The target was a DUF1566 domain-containing protein from Pseudomonas.

Target sequence: EETQDTSLAQVDGIPAIGAEWPGQGGIYAGLMRGRDGRPDYHLIVASAESDGELQWGGYGSKSSATSKWDGLANTKALVEEGGHPAAEFVASVTISGHNDFYLPAQAELMLTWANVPDVFAEGWHWSSTQYSADDAFGTTFGGGYTFSTGKGSDLRVRPVRRLIR

Starting minibinder sequence: MLSIREQLNKLIAGESDDFVELPLKDDKGRDIIVRIYQLDAGSLFLVEIENEKGRIISYAMPLEEAVEFVKERQ

Folding the sequences together gives this model.
């Protein structure tokens, strides 16, 4: 029999992708490569029960939240600027004792979508990445791709956090 | 000249820029710019497609799909 018994094993205390990471506030979604000299980090996606449904905010104004990769930096910028309900909501949550959740950047959202599609609720989801003064990037429920849409639209908002090991 | 597979392998190895950029054509012959970034240690790639009007859409796909995506549009 050539059927492989592929066991998903925890490596160095890291759960399998798709498994809950006890005490960390959600499901393990995979490794993001660090950029600009920053370390790699593990991305943890909260459950759909933690979602908001809010506008990106700031329609017609440019934000400095332009990173394709770093949703923590984007979220911090949006909160500091004010008028960004999606980012402000995520920055306000506490889950499993953690208060370092943020709105994922475009690439972070795509990684979670690709690795753990079952954790998403129905509906379109915001990323923290601005496209233009009028639009920001989001992701579709069923298509698995990113797109830009108006900052005033109410989309789902999924908290994520990072863990560096 | 490096093949697309060789270019993507260099992304995984850290031997090139943060992405590969390719001027390609869509299925109707219109100009697009495709940028490919590695994701999740090379198990996925973010494939960003910009049309001639600047509209951007992107997909996550594994190596073999990214290679085929490019080959079909070369």
């Amino acid at each position: 029999e050539e059927t492989q018994d592929t066991s998903l094993a925890q490596v160095d205390g890291i759960p399998a992708i798709g498994a809950e990471w006890p005490g960390q506030g959600g499901i393990y979604a995979g490794l993001m490569r660090g950029r600009d000299g920053r370390p790699d980090y593990h991305l943890i996606v909260a459950s759909a029960e933690s979602d908001g449904e809010l506008q990106w905010g700031g329609y017609g104004s440019k934000s400095s939240a332009t990173s394709k990769w770093d949703g923590l930096a984007n979220t911090k910028a949006l909160v500091e600027e004010g008028g960004h309900p999606a980012a402000e909501f995520v920055a306000s949550v506490t889950i499993s004792g953690h208060n370092d959740f943020y709105l994922p950047a475009q690439a972070e959202l795509m990684l979670t979508w690709a690795n753990v599609p079952d954790v998403f609720a129905e509906g379109w989801h915001w990323s923290s990445t601005q496209y233009s003064a009028d639009d920001a990037f989001g992701t579709t429920f069923g298509g698995g791709y990113t797109f830009s849409t108006g900052k005033g639209s109410d989309l789902r908002v999924r908290p994520v956090r990072r863990l560096i090991r | 000249m490096l093949s697309i597979r060789e270019q993507l392998n260099k992304l995984i190895a850290g031997e090139s820029d943060d992405f590969v950029e390719l001027p390609l054509k869509d299925d109707k012959g219109r100009d697009i710019i495709v940028r490919i970034y590695q994701l999740d240690a090379g198990s996925l790639f973010l494939v960003e497609i910009e049309n001639e009007k600047g509209r951007i859409i992107s997909y996550a796909m594994p190596l073999e799909e990214a290679v085929e995506f490019v080959k079909e549009r070369q």

All structures and binding effects described here were computed, and none was measured.

Round 1 made two changes to the binder, A41L and E48M. A41, in a loop, had only grazed the target's R33, while E48, on strand 3, formed a salt bridge with the target's K68. The modelled interface deteriorated, and the starting sequence remained the working design. The variant could not be placed reliably on the target. Losing the charge pair was a plausible cause, although the larger leucine may have contributed.

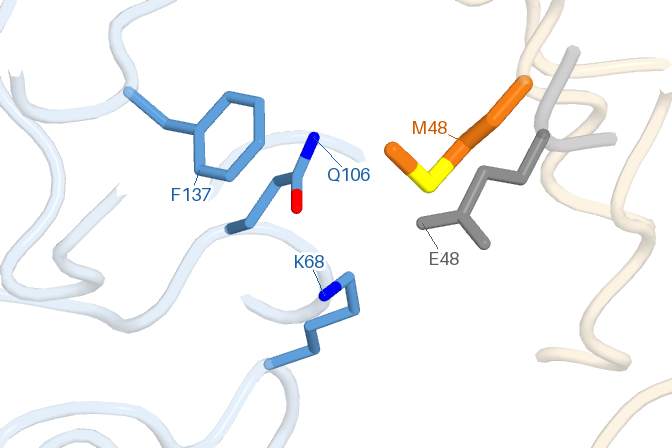
E48M beside the target's K68, Q106 and F137, with the old side chain in gray, the new one in orange and target residues in blue. In every panel, a dashed line is a polar contact in that particular model; only those that persist from model to model count as bonds in the text.

Round 2 combined Y37H on strand 2 with L46F on strand 3. Y37 had rested against the target's K68 and W69, and L46 against its M110. The modelled interface held about level, so neither change was kept. H37 retained only W69, whereas F46 reached the target's K68, W69, Q106, A107 and M110, and the binder's E48 also packed against K68. A gain at one position may have offset a loss at the other.

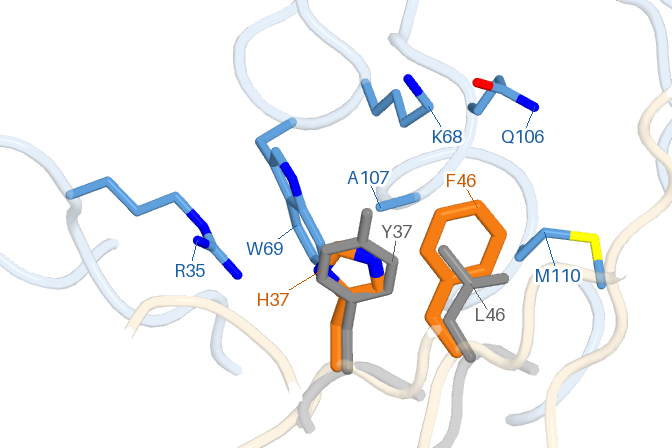
L46F and Y37H with the target's K68, W69, Q106, A107 and M110.

In round 3, I56F and S58D altered strand 4. I56 had lain against the target's Y131 and F137, and S58 hydrogen-bonded to its Q106 and T146, also pairing backbones with T146. The pair was dropped after the modelled interface deteriorated. No dependable binding position emerged. A bulky ring or a partly buried charge could each have disturbed the pairing of the strands.

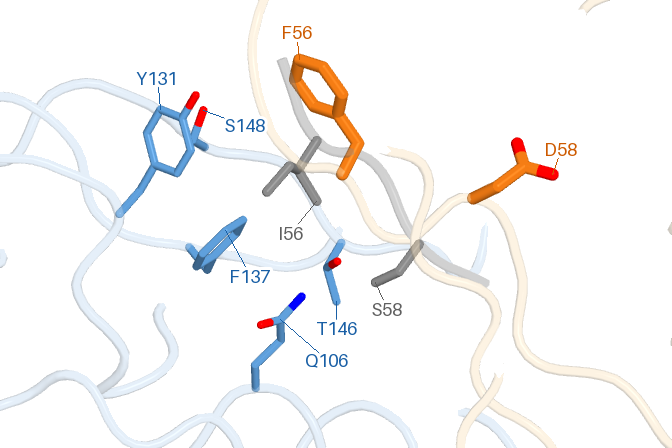
S58D and I56F laid onto the earlier design's pose, near the target's Q106, Y131, F137 and T146.

Round 4 tried L39V alone, at a loop leucine in marginal contact with the target's W69 and A107. This made the modelled interface deteriorate, and leucine stayed. The variant's placement was uncertain. Such light contacts hardly explained the loss, but valine's branching near the backbone may have suited the loop poorly.

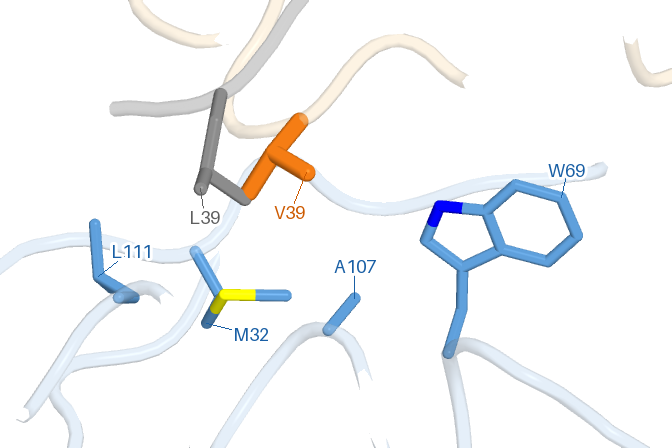
L39V among the target's M32, W69, A107 and L111.

Round 5 introduced Y59F and A60F on strand 4, where Y59 had leaned on the target's Y145 and A60 had brushed its M110 and A114. The modelled interface deteriorated and both were discarded. With no trustworthy complex to inspect, crowding at position 60 was only a guess, and the missing tyrosine hydroxyl might also have mattered.

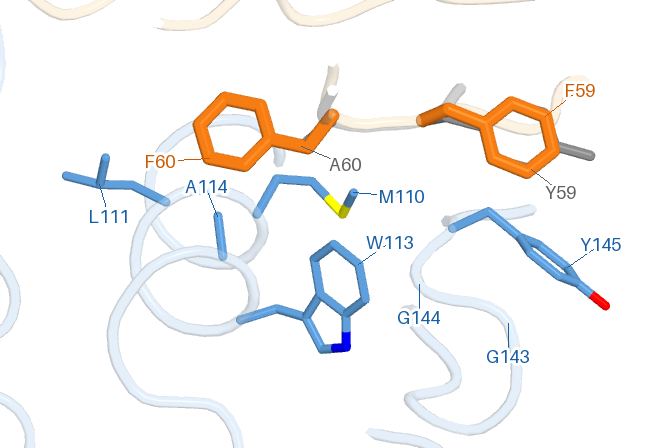
A60F and Y59F near the target's M110, A114 and Y145.

Round 6 paired L46W with I57A. L46 had contacted the target's M110, and I57, on strand 4, its Y145. Again the modelled interface deteriorated, leaving the working design as it was. The binder found no well-defined position. Tryptophan may have been too large, or alanine too small to cover the target's ring.

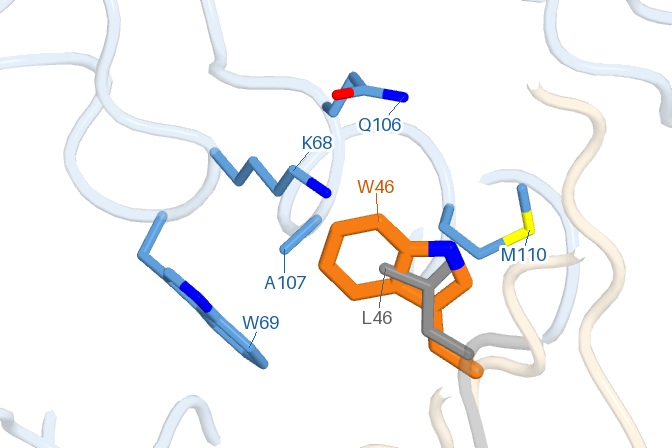
L46W with the target's K68, W69, Q106, A107 and M110.

The changes in round 7 were I12T, in helix 1, and Q38L, on strand 2. I12 had no consistent contact with the target, and Q38 only skimmed its R33 and W69. The modelled interface improved, and both entered the working design. T12 still made no consistent contact, but L38 packed against the target's R33 and formed a backbone hydrogen bond to its R35. Leucine probably suited the aliphatic stretch of the arginine side chain, though it was not tested apart from I12T.

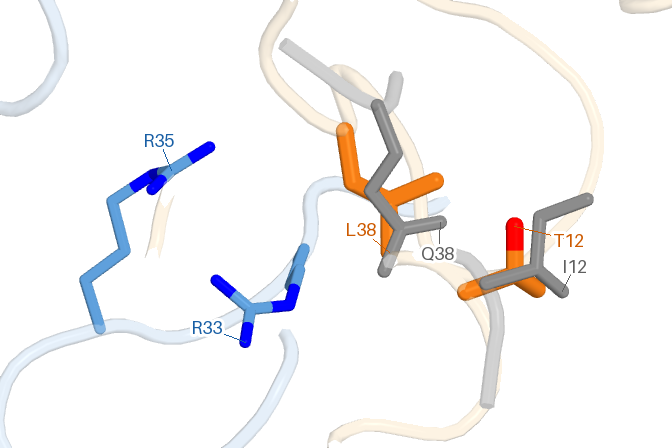
Q38L and I12T with the target's R33 and R35.

Round 8 tested D40M in the binder's loop, where the aspartate lightly touched the target's L31, R33 and L111. The modelled interface deteriorated sharply, so aspartate was retained. No reliable arrangement was found. The sparse contacts did not account for so large an effect; aspartate may have helped shape the loop or complemented the nearby arginine's charge.

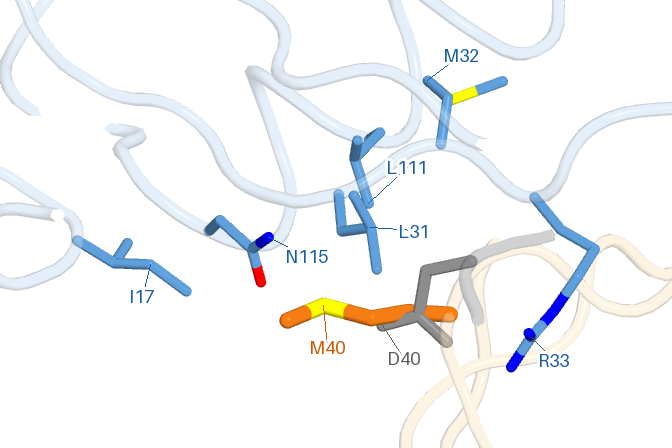
D40M near the target's L31, M32, R33 and L111.

Round 9 returned to L46F, this time alone. In the working design, L46 lay against the target's K68, W69 and M110. A large improvement in the modelled interface followed, and the change was kept. F46 preserved those contacts and added the target's Q106 and A107, apparently filling the hollow between loop and helix more completely. Y37H may therefore have masked this benefit in round 2, although the rest of the binder also differed between the rounds.

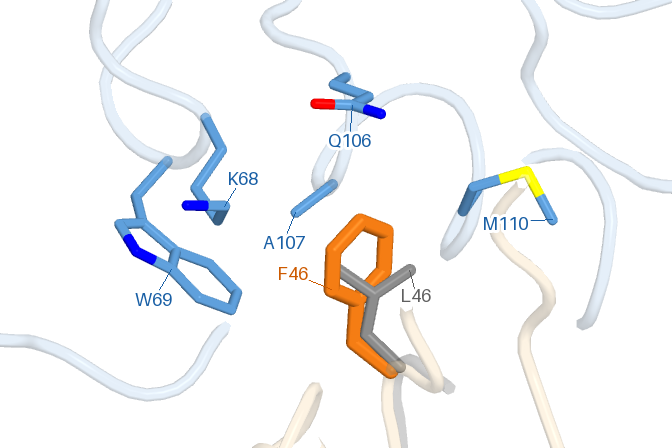
L46F among the target's K68, W69, Q106, A107 and M110.

Round 10 made the change S58A. The serine had hydrogen-bonded to the target's Q106 and paired backbones with its T146. The modelled interface deteriorated, and serine stayed. A58 still bonded to T146 through its backbone, but the Q106 bond disappeared, as did the packing of the binder's I57 on the target's Y145. The small, neutral hydroxyl seemed to help seat the strand.

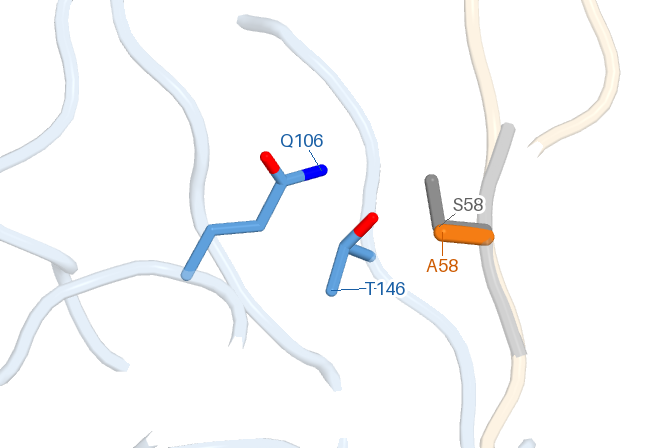
S58A beside the target's Q106 and T146.

Round 11 brought together F46Y and G54R. F46 had occupied the hollow around the target's W69 and M110, and the backbone of G54, on strand 4, had hydrogen-bonded to its Y131. The deterioration of the modelled interface was severe, and neither was adopted. The complex could not be modelled with any certainty. A buried hydroxyl could have been costly, as could replacing glycine where the backbone might need its flexibility.

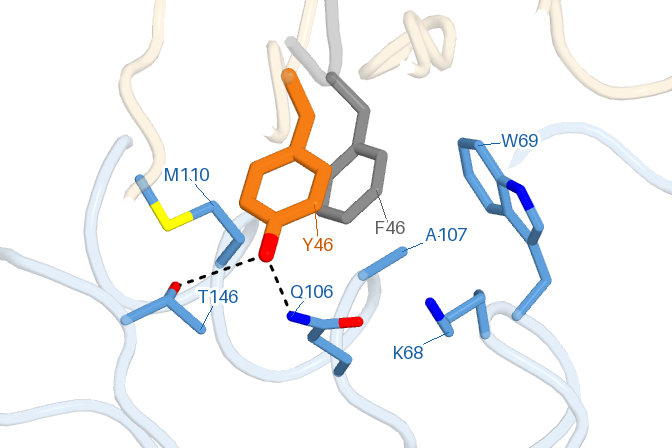
F46Y with the target's K68, W69, Q106, A107, M110 and T146.

In round 12, I57P replaced an isoleucine that rested on the target's Y145 and F147. The modelled interface deteriorated greatly, and I57 remained. No convincing bound position was obtained. Proline lacks a backbone NH and fits strands badly, so it likely distorted strand 4 while also giving up isoleucine's cover of the aromatic rings.

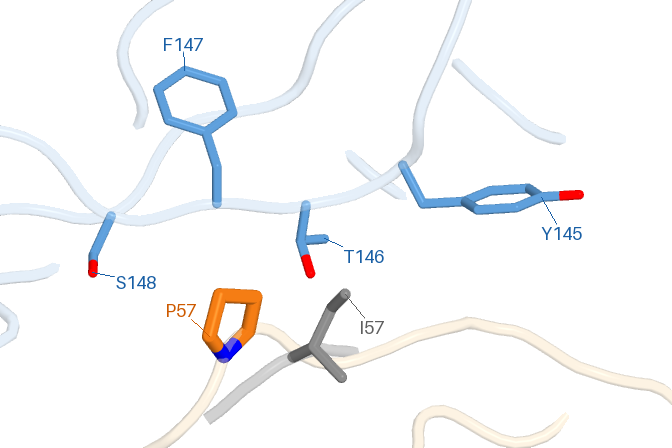
I57P next to the target's Y145, T146, F147 and S148.

Round 13 combined L11D and A60I. L11, in helix 1, had grazed the target's R33, and A60 sat against its M110. Together they made the modelled interface deteriorate heavily, and they were set aside. D11 had no consistent target contact, I60 touched the target's M110 and A114, and the binder's L39 gained contact with the target's W69. The added contacts did not explain the loss; aspartate may have destabilized the helix, or isoleucine may have been too bulky.

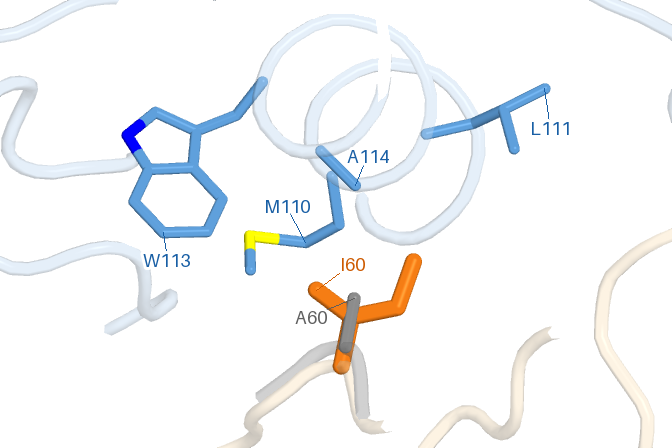
A60I near the target's M110, L111, W113 and A114.

Round 14 tried L39I with A60G. L39 had packed against the target's M32, A107 and L111 and paired backbones with its R33, while A60 touched its M110. The modelled interface deteriorated, so the working design stood. I39 traded L111 for M110, and G60 barely reached the target's M110 and G144. The binder's D40 and L44 picked up the target's L111, but S58 lost its bond to the target's Q106, and the binder's D17 approached the like-charged target D36. Either change could have shifted the binder's seating.

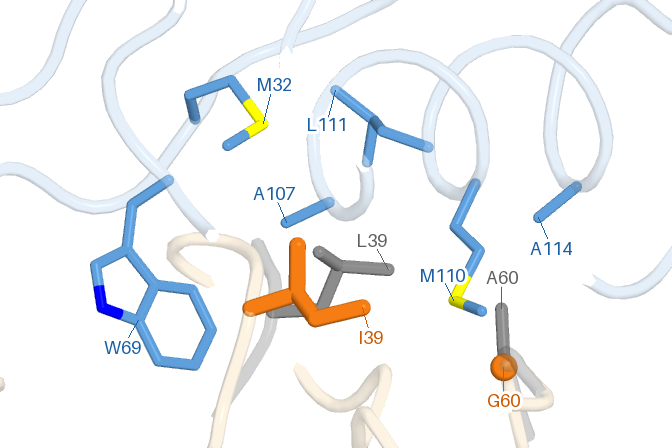
L39I and A60G with the target's M32, A107, M110, L111 and A114.

Round 15 made two loop changes, E15N and A41T. E15 had no lasting target contact, while A41 packed on the target's L31 and paired backbones with it. The modelled interface improved, and both were carried forward. N15 brushed the target's R33, and T41 packed against the target's L31 and D40 without the backbone pairing. The binder's G14 gained a backbone hydrogen bond to the target's R33, and S16 packed on R33 and bonded through its backbone to the target's R35. The loop around position 15 seemed to settle closer, though neither change could be credited separately.

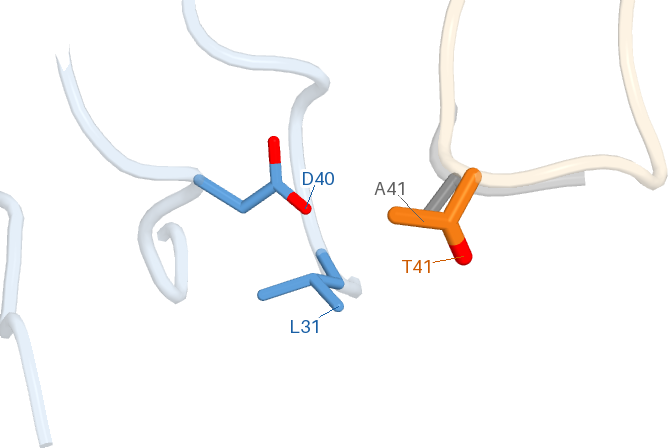
A41T beside the target's L31 and D40.

Round 16 introduced S16D and I56E. S16 had nestled against the target's R33 and R35, hydrogen-bonding to R35 and to the backbone of its G34, and I56 had covered its Y131 and F137. The modelled interface deteriorated drastically, and both were rejected. The variant had no credible placement. Glutamate was probably a poor match for the aromatic patch, and aspartate may have broken serine's close fit despite the neighbouring arginines.

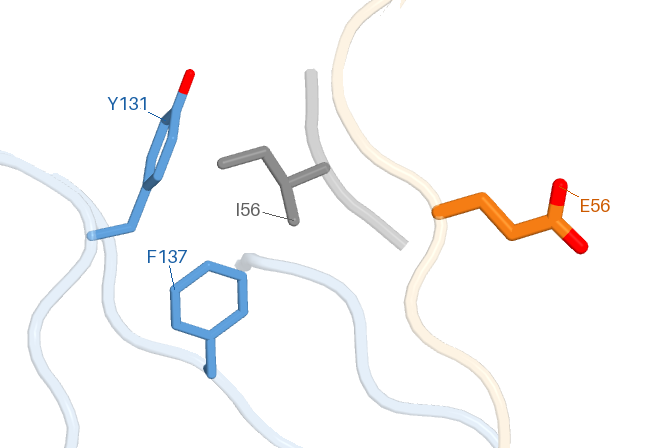
I56E laid onto the earlier design's pose, beside the target's Y131 and F137.

Round 17 tested L38I, where leucine packed on the target's R33 and made a backbone hydrogen bond to its R35. With this change the modelled interface improved, and it joined the working design. I38 kept both interactions, and the backbones of the binder's T12 and D40 gained hydrogen bonds to the target's R33. Isoleucine's preference for strands may have steadied this region.

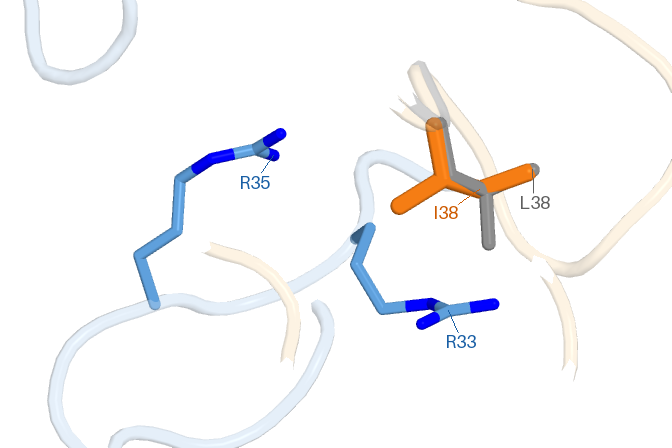
L38I with the target's R33 and R35.

That variant was the best overall, carrying I12T, E15N, Q38I, A41T and L46F. Its modelled interface was well defined and greatly improved over the start.

Final sequence: MLSIREQLNKLTAGNSDDFVELPLKDDKGRDIIVRIYILDTGSLFFVEIENEKGRIISYAMPLEEAVEFVKERQ

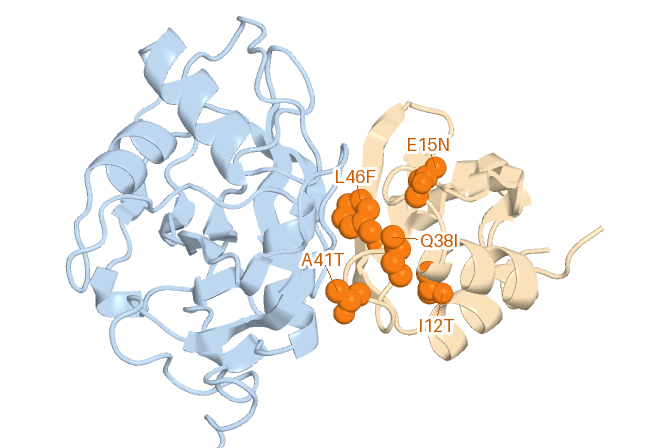
The whole final complex, with the target in pale blue, the binder in pale orange and the side chains that differ from the start as orange spheres.

The predictions favored a binder that engaged three parts of this target. In the hollow lined by the target's W69, Q106, A107 and M110, they favored phenylalanine at binder position 46, flanked by Y37 against the target's K68 and W69 and by E48 in a salt bridge with K68. Along the target's Y145 to F147, they favored a regular strand with serine at 58 bonding to the target's Q106 and T146, isoleucines at 56 and 57 and tyrosine at 59 covering aromatic rings, and a small alanine at 60. Around the target's R33 and R35, they favored isoleucine at binder position 38, leucine at 39, aspartate at 40 and serine at 16, with much of the hydrogen bonding supplied by the backbone.

The clearest changes to avoid, each predicted to be harmful by itself, were proline at 57, methionine at 40, alanine at 58 and valine at 39. Acidic residues at 11, 16, 56 or 58, tyrosine or tryptophan at 46, arginine at 54 and replacements for A60 also appeared only in poorer designs, but always alongside another change, so those cautions were less certain.